# Fitting a minibinder to beta-hydroxyacyl-ACP dehydratase

The binder covers a stretch of beta strand on bacterial beta-hydroxyacyl-ACP dehydratase, along with a neighbouring helix and flanking loops. This surface mixes backbone hydrogen-bonding groups, hydrophobic side chains and several arginines. All structures and outcomes here are computational predictions, and none comes from an assay.

Target sequence: MPAHTIDPPACLLDLDATFLPVAQMRQITRVIAVDGPRIAAIVDLGPDHWVYPQHFPDDPIFPGSLVIEAAGQLVALWAWLQGHRGRPRLVRTSAQFHQPVTRPTPHLELRAEVRGRRHLQFGTVDVMADGRHVARVEAVLAVLAPSPARA

Starting design, a 72-residue minibinder: NDADDIDPDAVYHVRIDLVFRGGSFVERRRAEFDQDGADAIDEASARMHAMLIAIHRPAGSSVEIEAVFTKL

A model of the two together, with the target as the first chain:
């Protein structure tokens, strides 16, 4: 039996106590698994998601840029859980978009595998919707020290 | 010379390359600037996010974007 199949979401249920952005910029709704280099999370969506009236009024589609943002947030969250608690910054990404995310998709499930090298975090994130593989995102984040007063 | 080994006391030339592919269409964009090492990653990340906003057709497409740091 794996010793780290799940750290209970109770340790991570309060995402407000993490570095994550707030309100509409936060894509990660809840973390559902953490196991070694792997982390999985849910992004709640729905037909009333704030983005659809804006992107696009006549062709509502969840933006690829928000898929990339969600993936980056998950990689950064894994790094934060490992003790890398600075300011995460994207320095490289690639994404392959296989299928659109449309109304009424209820949520995305993101599955990431992450490894660190000094202050860089390398993540590969598979994005699932209703059992379909909708995207694969690779992201490289630098976790910088908190911004100093540059006096 | 990569983001893993930035000397904050040096000056870097930063180049950001974006490649977007959709069907037979390929779009390339580039941004370049010099920056103190202490700020180079922050500035690169901000510019990468601005460049990624332009990508709005996800299905059947791919994007790659990378910042390359060269110590001066």
């Amino acid at each position: 039996m794996p010793a780290h199949t799940i750290d209970p979401p109770a340790c991570l249920l309060d995402l407000d106590a993490t570095f994550l952005p707030v309100a509409q910029m936060r894509q990660i709704t809840r973390v559902i698994a953490v196991d070694g280099p792997r982390i999985a999370a849910i992004v709640d969506l729905g037909p009333d998601h704030w983005v659809y009236p804006q992107h696009f009024p006549d062709d509502p589609i969840f933006p690829g840029s928000l898929v990339i943002e969600a993936a980056g947030q998950l990689v950064a969250l894994w790094a934060w859980l490992q003790g890398h608690r600075g300011r995460p910054r994207l320095v490289r990404t690639s994404a392959q978009f296989h299928q659109p995310v449309t109304r009424p998709t209820p949520h995305l499930e993101l599955r990431a595998e992450v490894r660190g090298r000094r202050h860089l975090q390398f993540g590969t994130v598979d994005v699932m919707a209703d059992g379909r593989h909708v995207a694969r995102v690779e992201a490289v984040l630098a976790v910088l020290a908190p911004s100093p007063a540059r006096a | 010379n990569d983001a893993d080994d930035i000397d904050p006391d040096a000056v870097y030339h930063v180049r950001i390359d974006l490649v977007f592919r959709g069907g037979s269409f390929v779009e390339r964009r580039r941004a370049e600037f010099d920056q103190d090492g202490a700020d180079a990653i922050d500035e690169a990340s901000a510019r990468m996010h601005a460049m990624l906003i332009a990508i709005h057709r996800p299905a059947g497409s791919s994007v790659e974007i990378e910042a390359v740091f060269t110590k001066l």

The binder's third strand pairs with the target's backbone from Val91 to Phe97. Its helix lies against target Arg89, Leu90 and Ile68, and its N-terminal loop reaches target Arg117 to Leu120. Below, residues belong to the binder unless marked as the target's. Each round makes replacements in the parent sequence, the best design so far.

## Round 1: A3M, I41M, S45V

The predicted effect of A3M, I41M and S45V on binding is a large reduction. In the parent, Ala3 rests on target Val91, Ile41 sits against target Arg89, Ala142 and Leu144, and Ser45 hydrogen-bonds to the backbone of target Leu90. Valine lacks serine's hydroxyl, and the methionines may need more room. The variant has no reliable bound model, so these remain inferences.

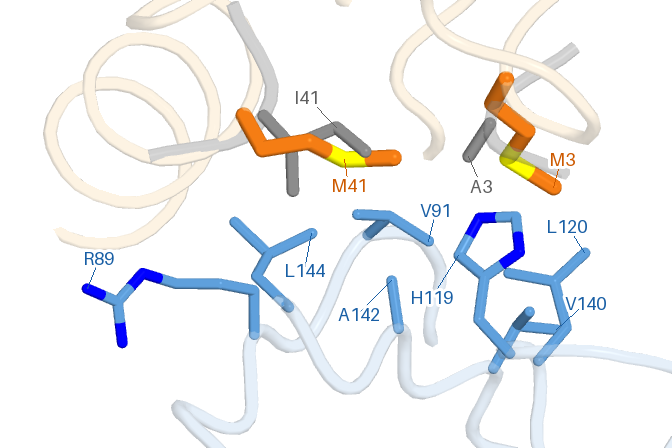
I41M and A3M near target Arg89, Val91 and Leu144, with old side chains gray, new ones orange and target residues blue. Each close-up shows one of several predicted models, with close polar atoms joined by dashes; the discussion ignores those that don't recur across predictions.

## Round 2: A38D, A67E

A38D with A67E is annotated as strongly affinity-reducing in the prediction. Loop residue Ala38 has no lasting target contact, while Ala67 pairs with target Val91 through its backbone. Glutamate could keep that bond in principle, but its charge may suit the hydrophobic surroundings poorly. No dependable pose emerges to check this.

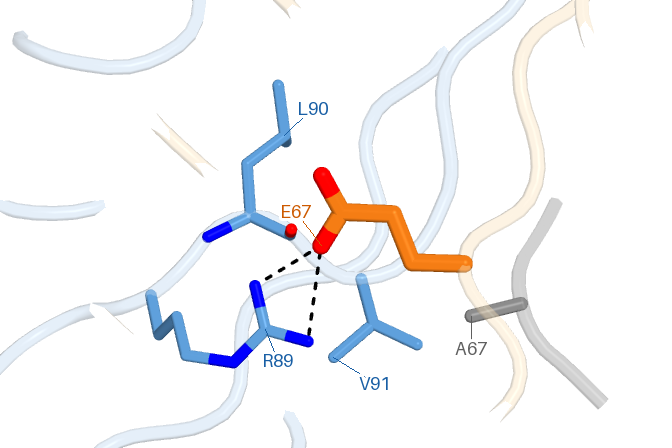
A67E beside target Arg89, Leu90 and Val91.

## Round 3: D4W, M48T

D4W and M48T are predicted to weaken binding sharply. Asp4 forms a salt bridge with target Arg117, which tryptophan cannot do. Met48 reaches from the helix across target Leu90, Val91 and Arg92, a span threonine is probably too short to cover. Either loss could explain why the binder is no longer placed with confidence.

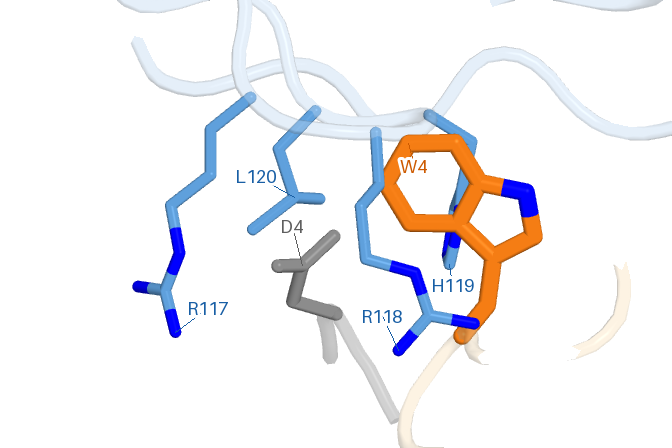
D4W, laid onto the earlier design's pose, near target Arg117, Arg118 and Leu120.

## Round 4: D42F, M48H, A59V

Judged against the parent sequence, D42F, M48H and A59V bring a large drop in predicted binding. Phenylalanine removes Asp42's salt bridges to target Arg87 and Arg89, histidine puts a polar ring in place of flexible Met48, and valine adds bulk where Ala59 meets target Pro100. The complex is too uncertain to show which matters.

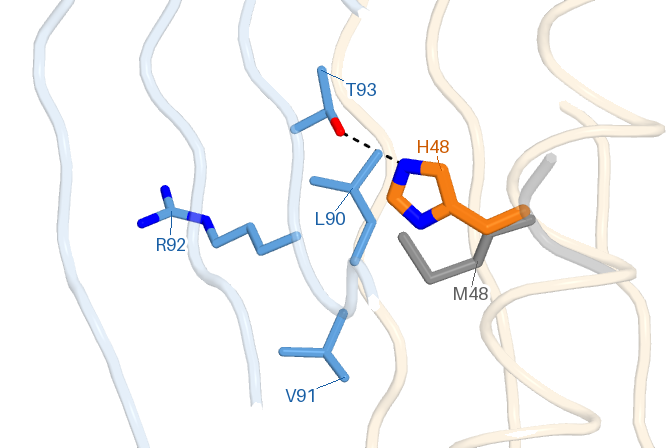
M48H beside target Leu90, Val91 and Arg92.

## Round 5: D39G, I41V, I55Q

The computed annotation for D39G, I41V and I55Q is affinity-neutral, and the parent stays. Val41 keeps target Arg89 and Leu144 but loses target Ala142, so a smaller branched side chain seems adequate. Gly39 gives up only a glancing contact with target Arg150, and position 55 stays clear of the target. Nearby, Arg57 takes over from Pro58 against target Gly64 and Phe97.

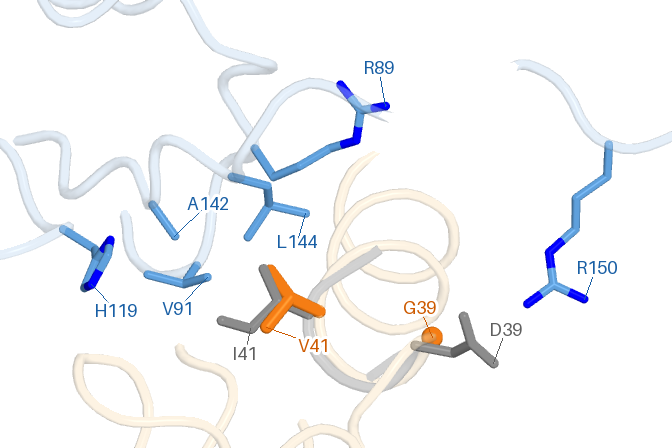
I41V and D39G with target Arg89, Ala142, Leu144 and Arg150.

## Round 6: D42A, I53A

D42A with I53A is predicted to improve binding, and this variant becomes the parent sequence. Ala42 trades the salt bridges to target Arg87 and Arg89 for simple packing against the latter. Helix position 53 makes no steady contact in either form. Ser45 gains packing on target Leu90, while Ile41 and Pro58 lose some of theirs.

Exposed salt bridges often contribute little, since both charges must shed water to pair. That may apply here, but the contacts do not clearly explain the gain, and neither replacement is tested alone.

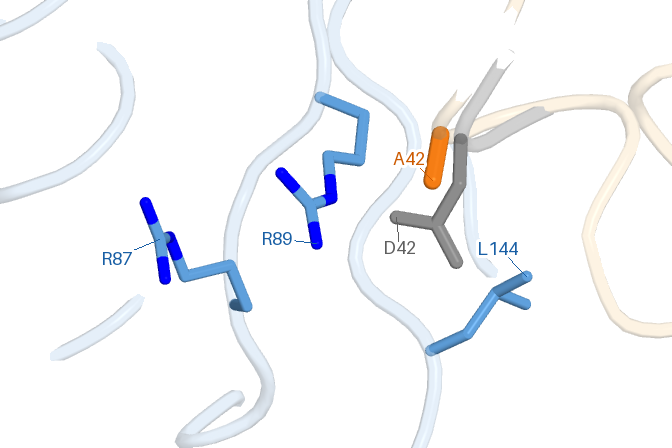
D42A near target Arg87, Arg89 and Leu144.

## Round 7: D39T, A59E, E64M

The modelled effect of D39T, A59E and E64M on binding is a reduction. Thr39 loses the salt bridge that Asp39 makes with target Arg150 in this parent. Glu59 adds target Pro100 to the existing contact with target Gln99, and Met64 lies on target Ser94 as glutamate does. Ile65 loses its packing on target Thr93, so the strand may sit less snugly despite new contacts elsewhere.

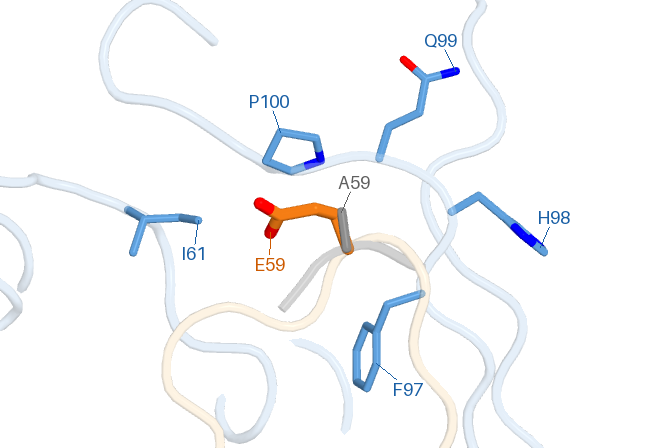
A59E beside target Gln99 and Pro100.

## Round 8: D5V, M48H

D5V with M48H earns a prediction of strongly affinity-reducing. Asp5 only grazes target Arg118 and His119 in the parent, whereas Met48 lies across the target's strand. Both variants carrying His48 lack a trustworthy pose, which suggests that a rigid, polar ring suits this spot poorly. Losing Asp5's charge may also contribute.

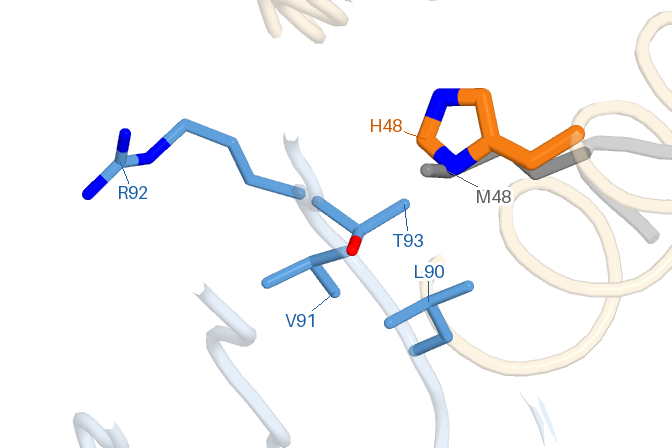
M48H, laid onto the earlier design's pose, near target Leu90, Val91 and Arg92.

## Round 9: D4F, A67D, F69W

D4F, A67D and F69W are expected to weaken binding greatly, and no reliable complex forms in the model. Phe4 removes a negative charge beside target Arg118. Asp67 puts a charged, poor strand former where alanine pairs with target Val91, and Trp69 enlarges a residue that just brushes the same valine. Both ends of the interface change, so the cause is unresolved.

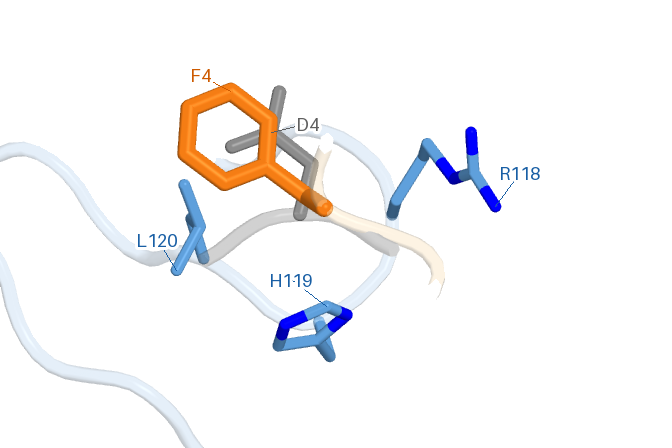
D4F, laid onto the earlier design's pose, near target Arg118, His119 and Leu120.

## Round 10: D39K, E64S

The predicted effect of D39K and E64S is neutral, leaving the parent in place. Lys39 loses the salt bridge to target Arg150, while Ser64 still rests on target Ser94. Even charge reversal at position 39 is tolerated, which makes the loss of that bridge a less likely explanation for round 7.

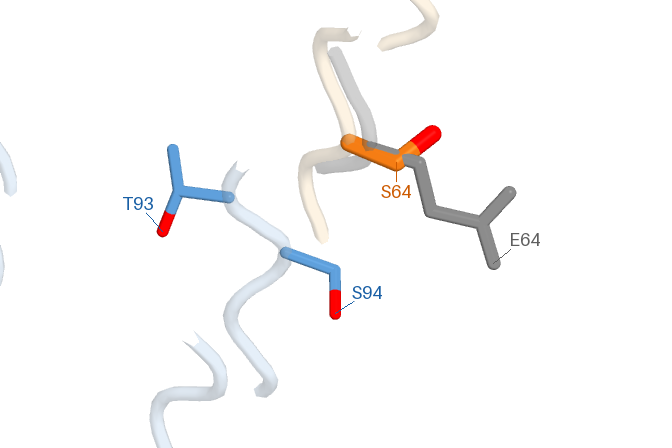
E64S beside target Thr93 and Ser94.

## Round 11: A3S, L52F

The computed annotation for A3S with L52F is strongly affinity-reducing. Ser3 lacks alanine's backbone hydrogen bond to target His119. Leu52 fits against target Ile68 and Thr93; phenylalanine keeps the former, leaves the latter and reaches target Gly64, Ser65 and Phe97. Ala42 also comes away from target Arg89. The ring may shift the helix, a reminder that touching more residues need not mean fitting better.

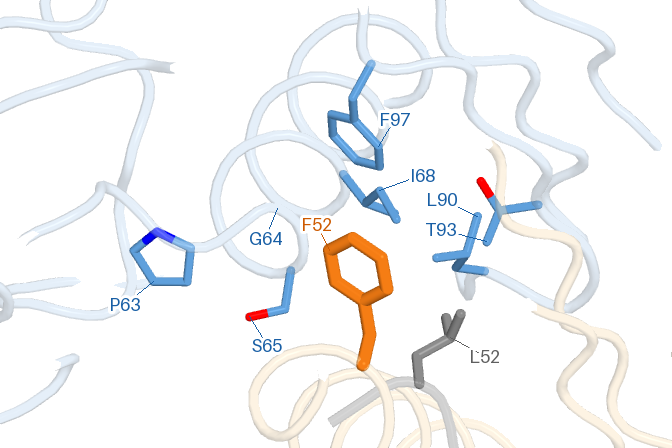
L52F among target Gly64, Ser65, Ile68, Thr93 and Phe97.

## Round 12: A42V, A67P, F69I

A42V, A67P and F69I weaken predicted binding substantially. Pro67 loses the backbone hydrogen bond to target Val91, a plausible cause because proline has no amide hydrogen and disrupts strands. Val42 only skims target Arg89, and Ile69 has no steady contact. Ile41 also slides from target Arg89 and Ala142 to target Leu144.

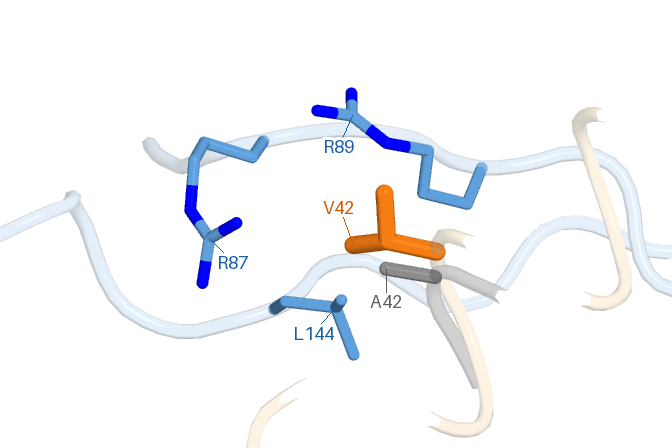
A42V near target Arg87, Arg89 and Leu144.

## Round 13: A42D, A59Y, V63Y

Relative to the parent, A42D, A59Y and V63Y reduce predicted binding. Asp42 restores the salt bridges to target Arg87 and Arg89, while Ser45 loses its packing on target Leu90, mirroring round 6. Tyr59 spreads onto target Ile61 and Pro100. Tyr63 keeps its backbone bond to target Ala95 but packs against target Ile68 and Phe97 instead. The result fits a preference for Ala42, though either ring could be responsible.

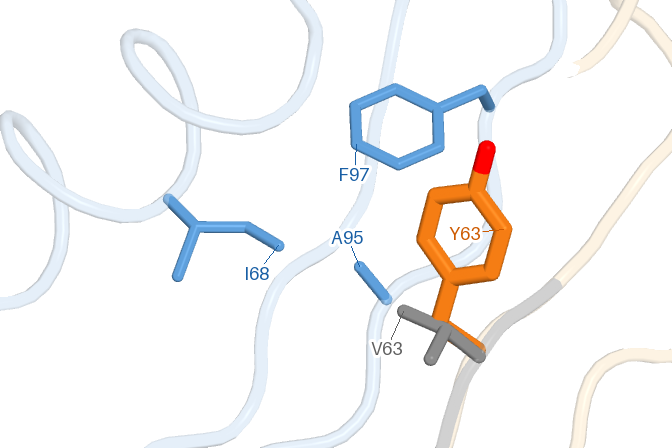
V63Y among target Ile68, Ala95 and Phe97.

## Round 14: L52G, E64N, E66I

L52G, E64N and E66I are annotated as strongly affinity-reducing in the model, which finds no convincing pose. Glycine removes the side chain lying against target Ile68 and Thr93, and tends to destabilize helices. Asn64 and Ile66 change strand residues facing target Ser94 and Arg92. Since position 64 tolerates serine, Gly52 seems a likelier cause than Asn64.

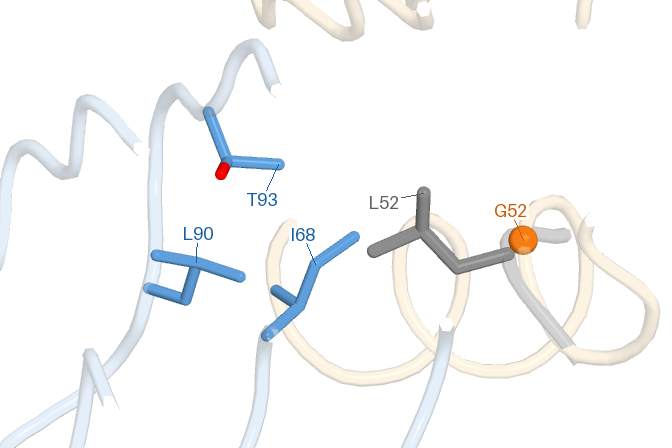
L52G near target Ile68, Leu90 and Thr93.

## Round 15: D36P, I41V, R57Y

D36P, I41V and R57Y are predicted to improve binding greatly, and all three pass into the parent sequence. Tyr57 keeps arginine's loop contacts with target Ser65 and Phe97 and adds target Gly64. A flat ring can lie close against glycine and pack well with phenylalanine. Val41 keeps target Arg89 and exchanges target Ala142 for Leu144, while Ala42 loses its contact.

I41V belongs to a neutral set in round 5, which points toward tyrosine without proving it. Pro36, in the second strand, has no steady target contact but could act through the binder's fold.

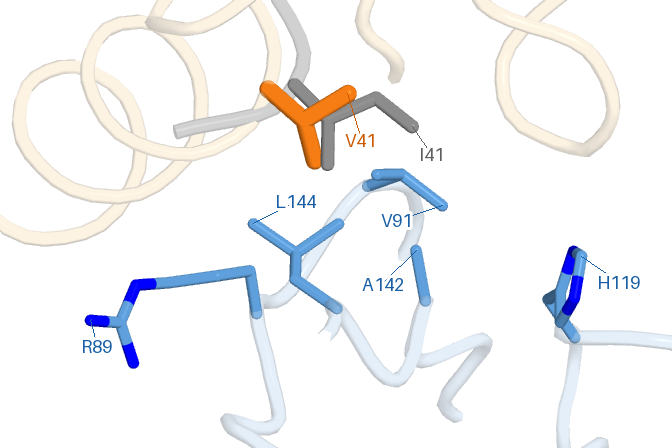
I41V near target Arg89, Ala142 and Leu144.

## Round 16: G60A, E66Y

The expected effect of G60A and E66Y on binding is neutral, so neither is kept. Ala60 preserves the backbone bond to target Phe97. Tyr66 gives up the salt bridge to target Arg92 but still lies against it, as aromatic rings often do with arginine. Met48 loses that arginine, and Ala42 regains target Arg89. The salt bridge appears replaceable.

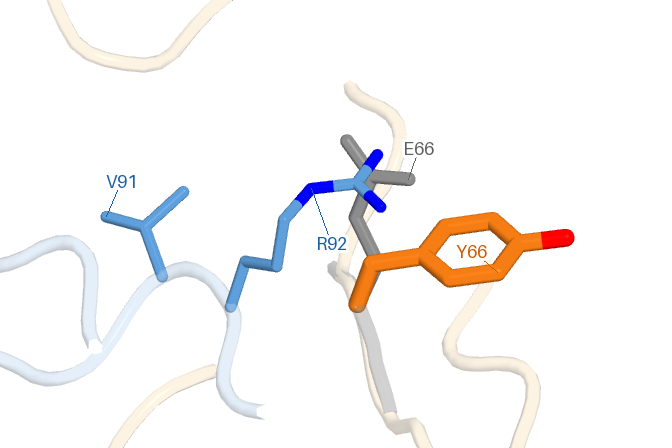
E66Y beside target Val91 and Arg92.

## Round 17: Y57I, S62H, I65L

The prediction marks Y57I, S62H and I65L as strongly affinity-reducing. Ile57 keeps target Gly64 and Phe97 but loses target Ser65. His62 replaces serine's packing on target Gln96 with hydrogen bonds to that residue and the backbone of target Ala95. Leu65 retains isoleucine's contacts with target Thr93, although leucine favors strands less. The drop is consistent with a valuable ring at position 57, without isolating it.

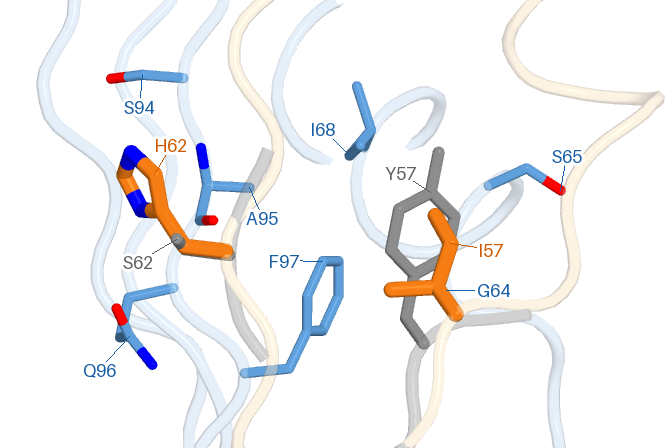
Y57I and S62H near target Gly64, Ser65, Ala95, Gln96 and Phe97.

## Round 18: V41D, A67G

V41D with A67G is predicted to weaken binding severely, leaving the pose uncertain. Val41 packs against target Arg89 and Leu144, and aspartate might pair with the arginine but would put charge beside the leucine. Glycine at position 67 may loosen the strand where it pairs with target Val91.

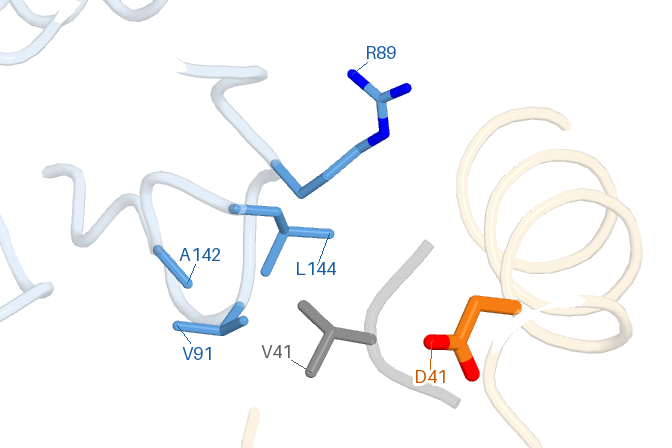
V41D, laid onto the earlier design's pose, near target Arg89 and Leu144.

## Round 19: D4I, G60T, A67L

The computed effect of D4I, G60T and A67L on binding is a large reduction, with no dependable pose. Isoleucine cannot reproduce Asp4's salt bridge to target Arg118 or its hydrogen bond to the backbone of target His119. Thr60 and Leu67 add bulk at the ends of the paired strand, opposite target Phe97 and Val91, where crowding could disturb backbone bonding.

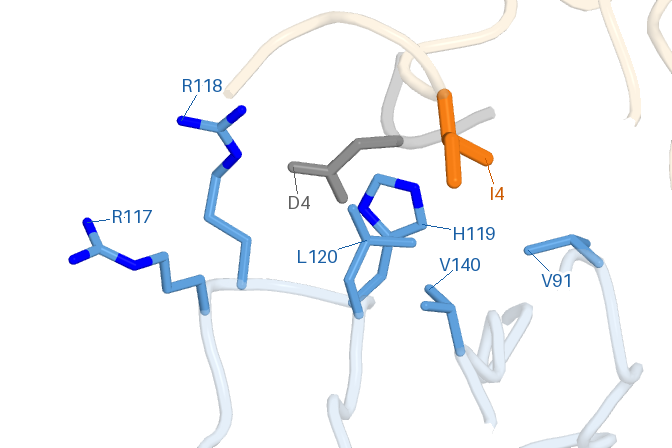
D4I near target Arg118, His119 and Leu120.

## The resulting design

The best design comes from round 15 and carries D36P, I41V, D42A, I53A and R57Y. Its predicted binding is far better than the starting design's, and its interface is modelled with confidence.

Final sequence: NDADDIDPDAVYHVRIDLVFRGGSFVERRRAEFDQPGADAVAEASARMHAMLAAIHYPAGSSVEIEAVFTKL

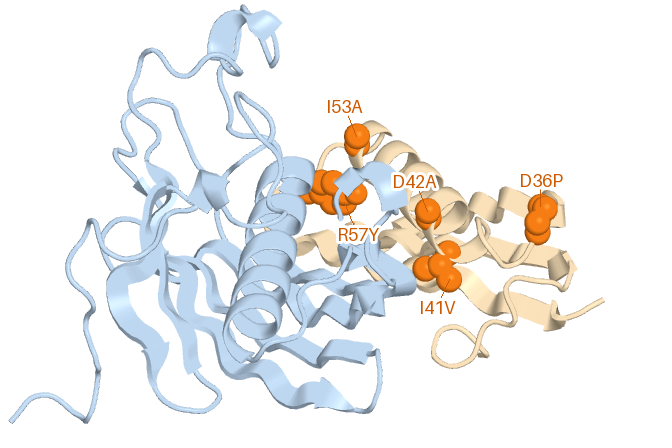
The whole final complex, with the target pale blue, the binder pale orange and side chains that differ from the start as orange spheres.

## What this target wants from a binder

The predictions favor an intact strand from Gly60 to Ala67, paired with the target's backbone from Phe97 to Val91. Along the helix, they favor valine or isoleucine at position 41, alanine at 42, Ser45 bonding to target Leu90, flexible Met48 across the target's strand, and Leu52 against target Ile68 and Thr93. In the loops, they favor acidic Asp4 beside target Arg118 and aromatic Tyr57 against target Gly64, Ser65 and Phe97.

Positions 39, 64 and 66 look more forgiving, and extra salt bridges or contacts do not reliably help. The predictions argue against charge at position 41, hydrophobic side chains at 4, shorter polar ones at 48, and either phenylalanine or glycine at 52. Every variant that replaces Ala67 also fares far worse. Because replacements always come in groups, each of these preferences remains an inference.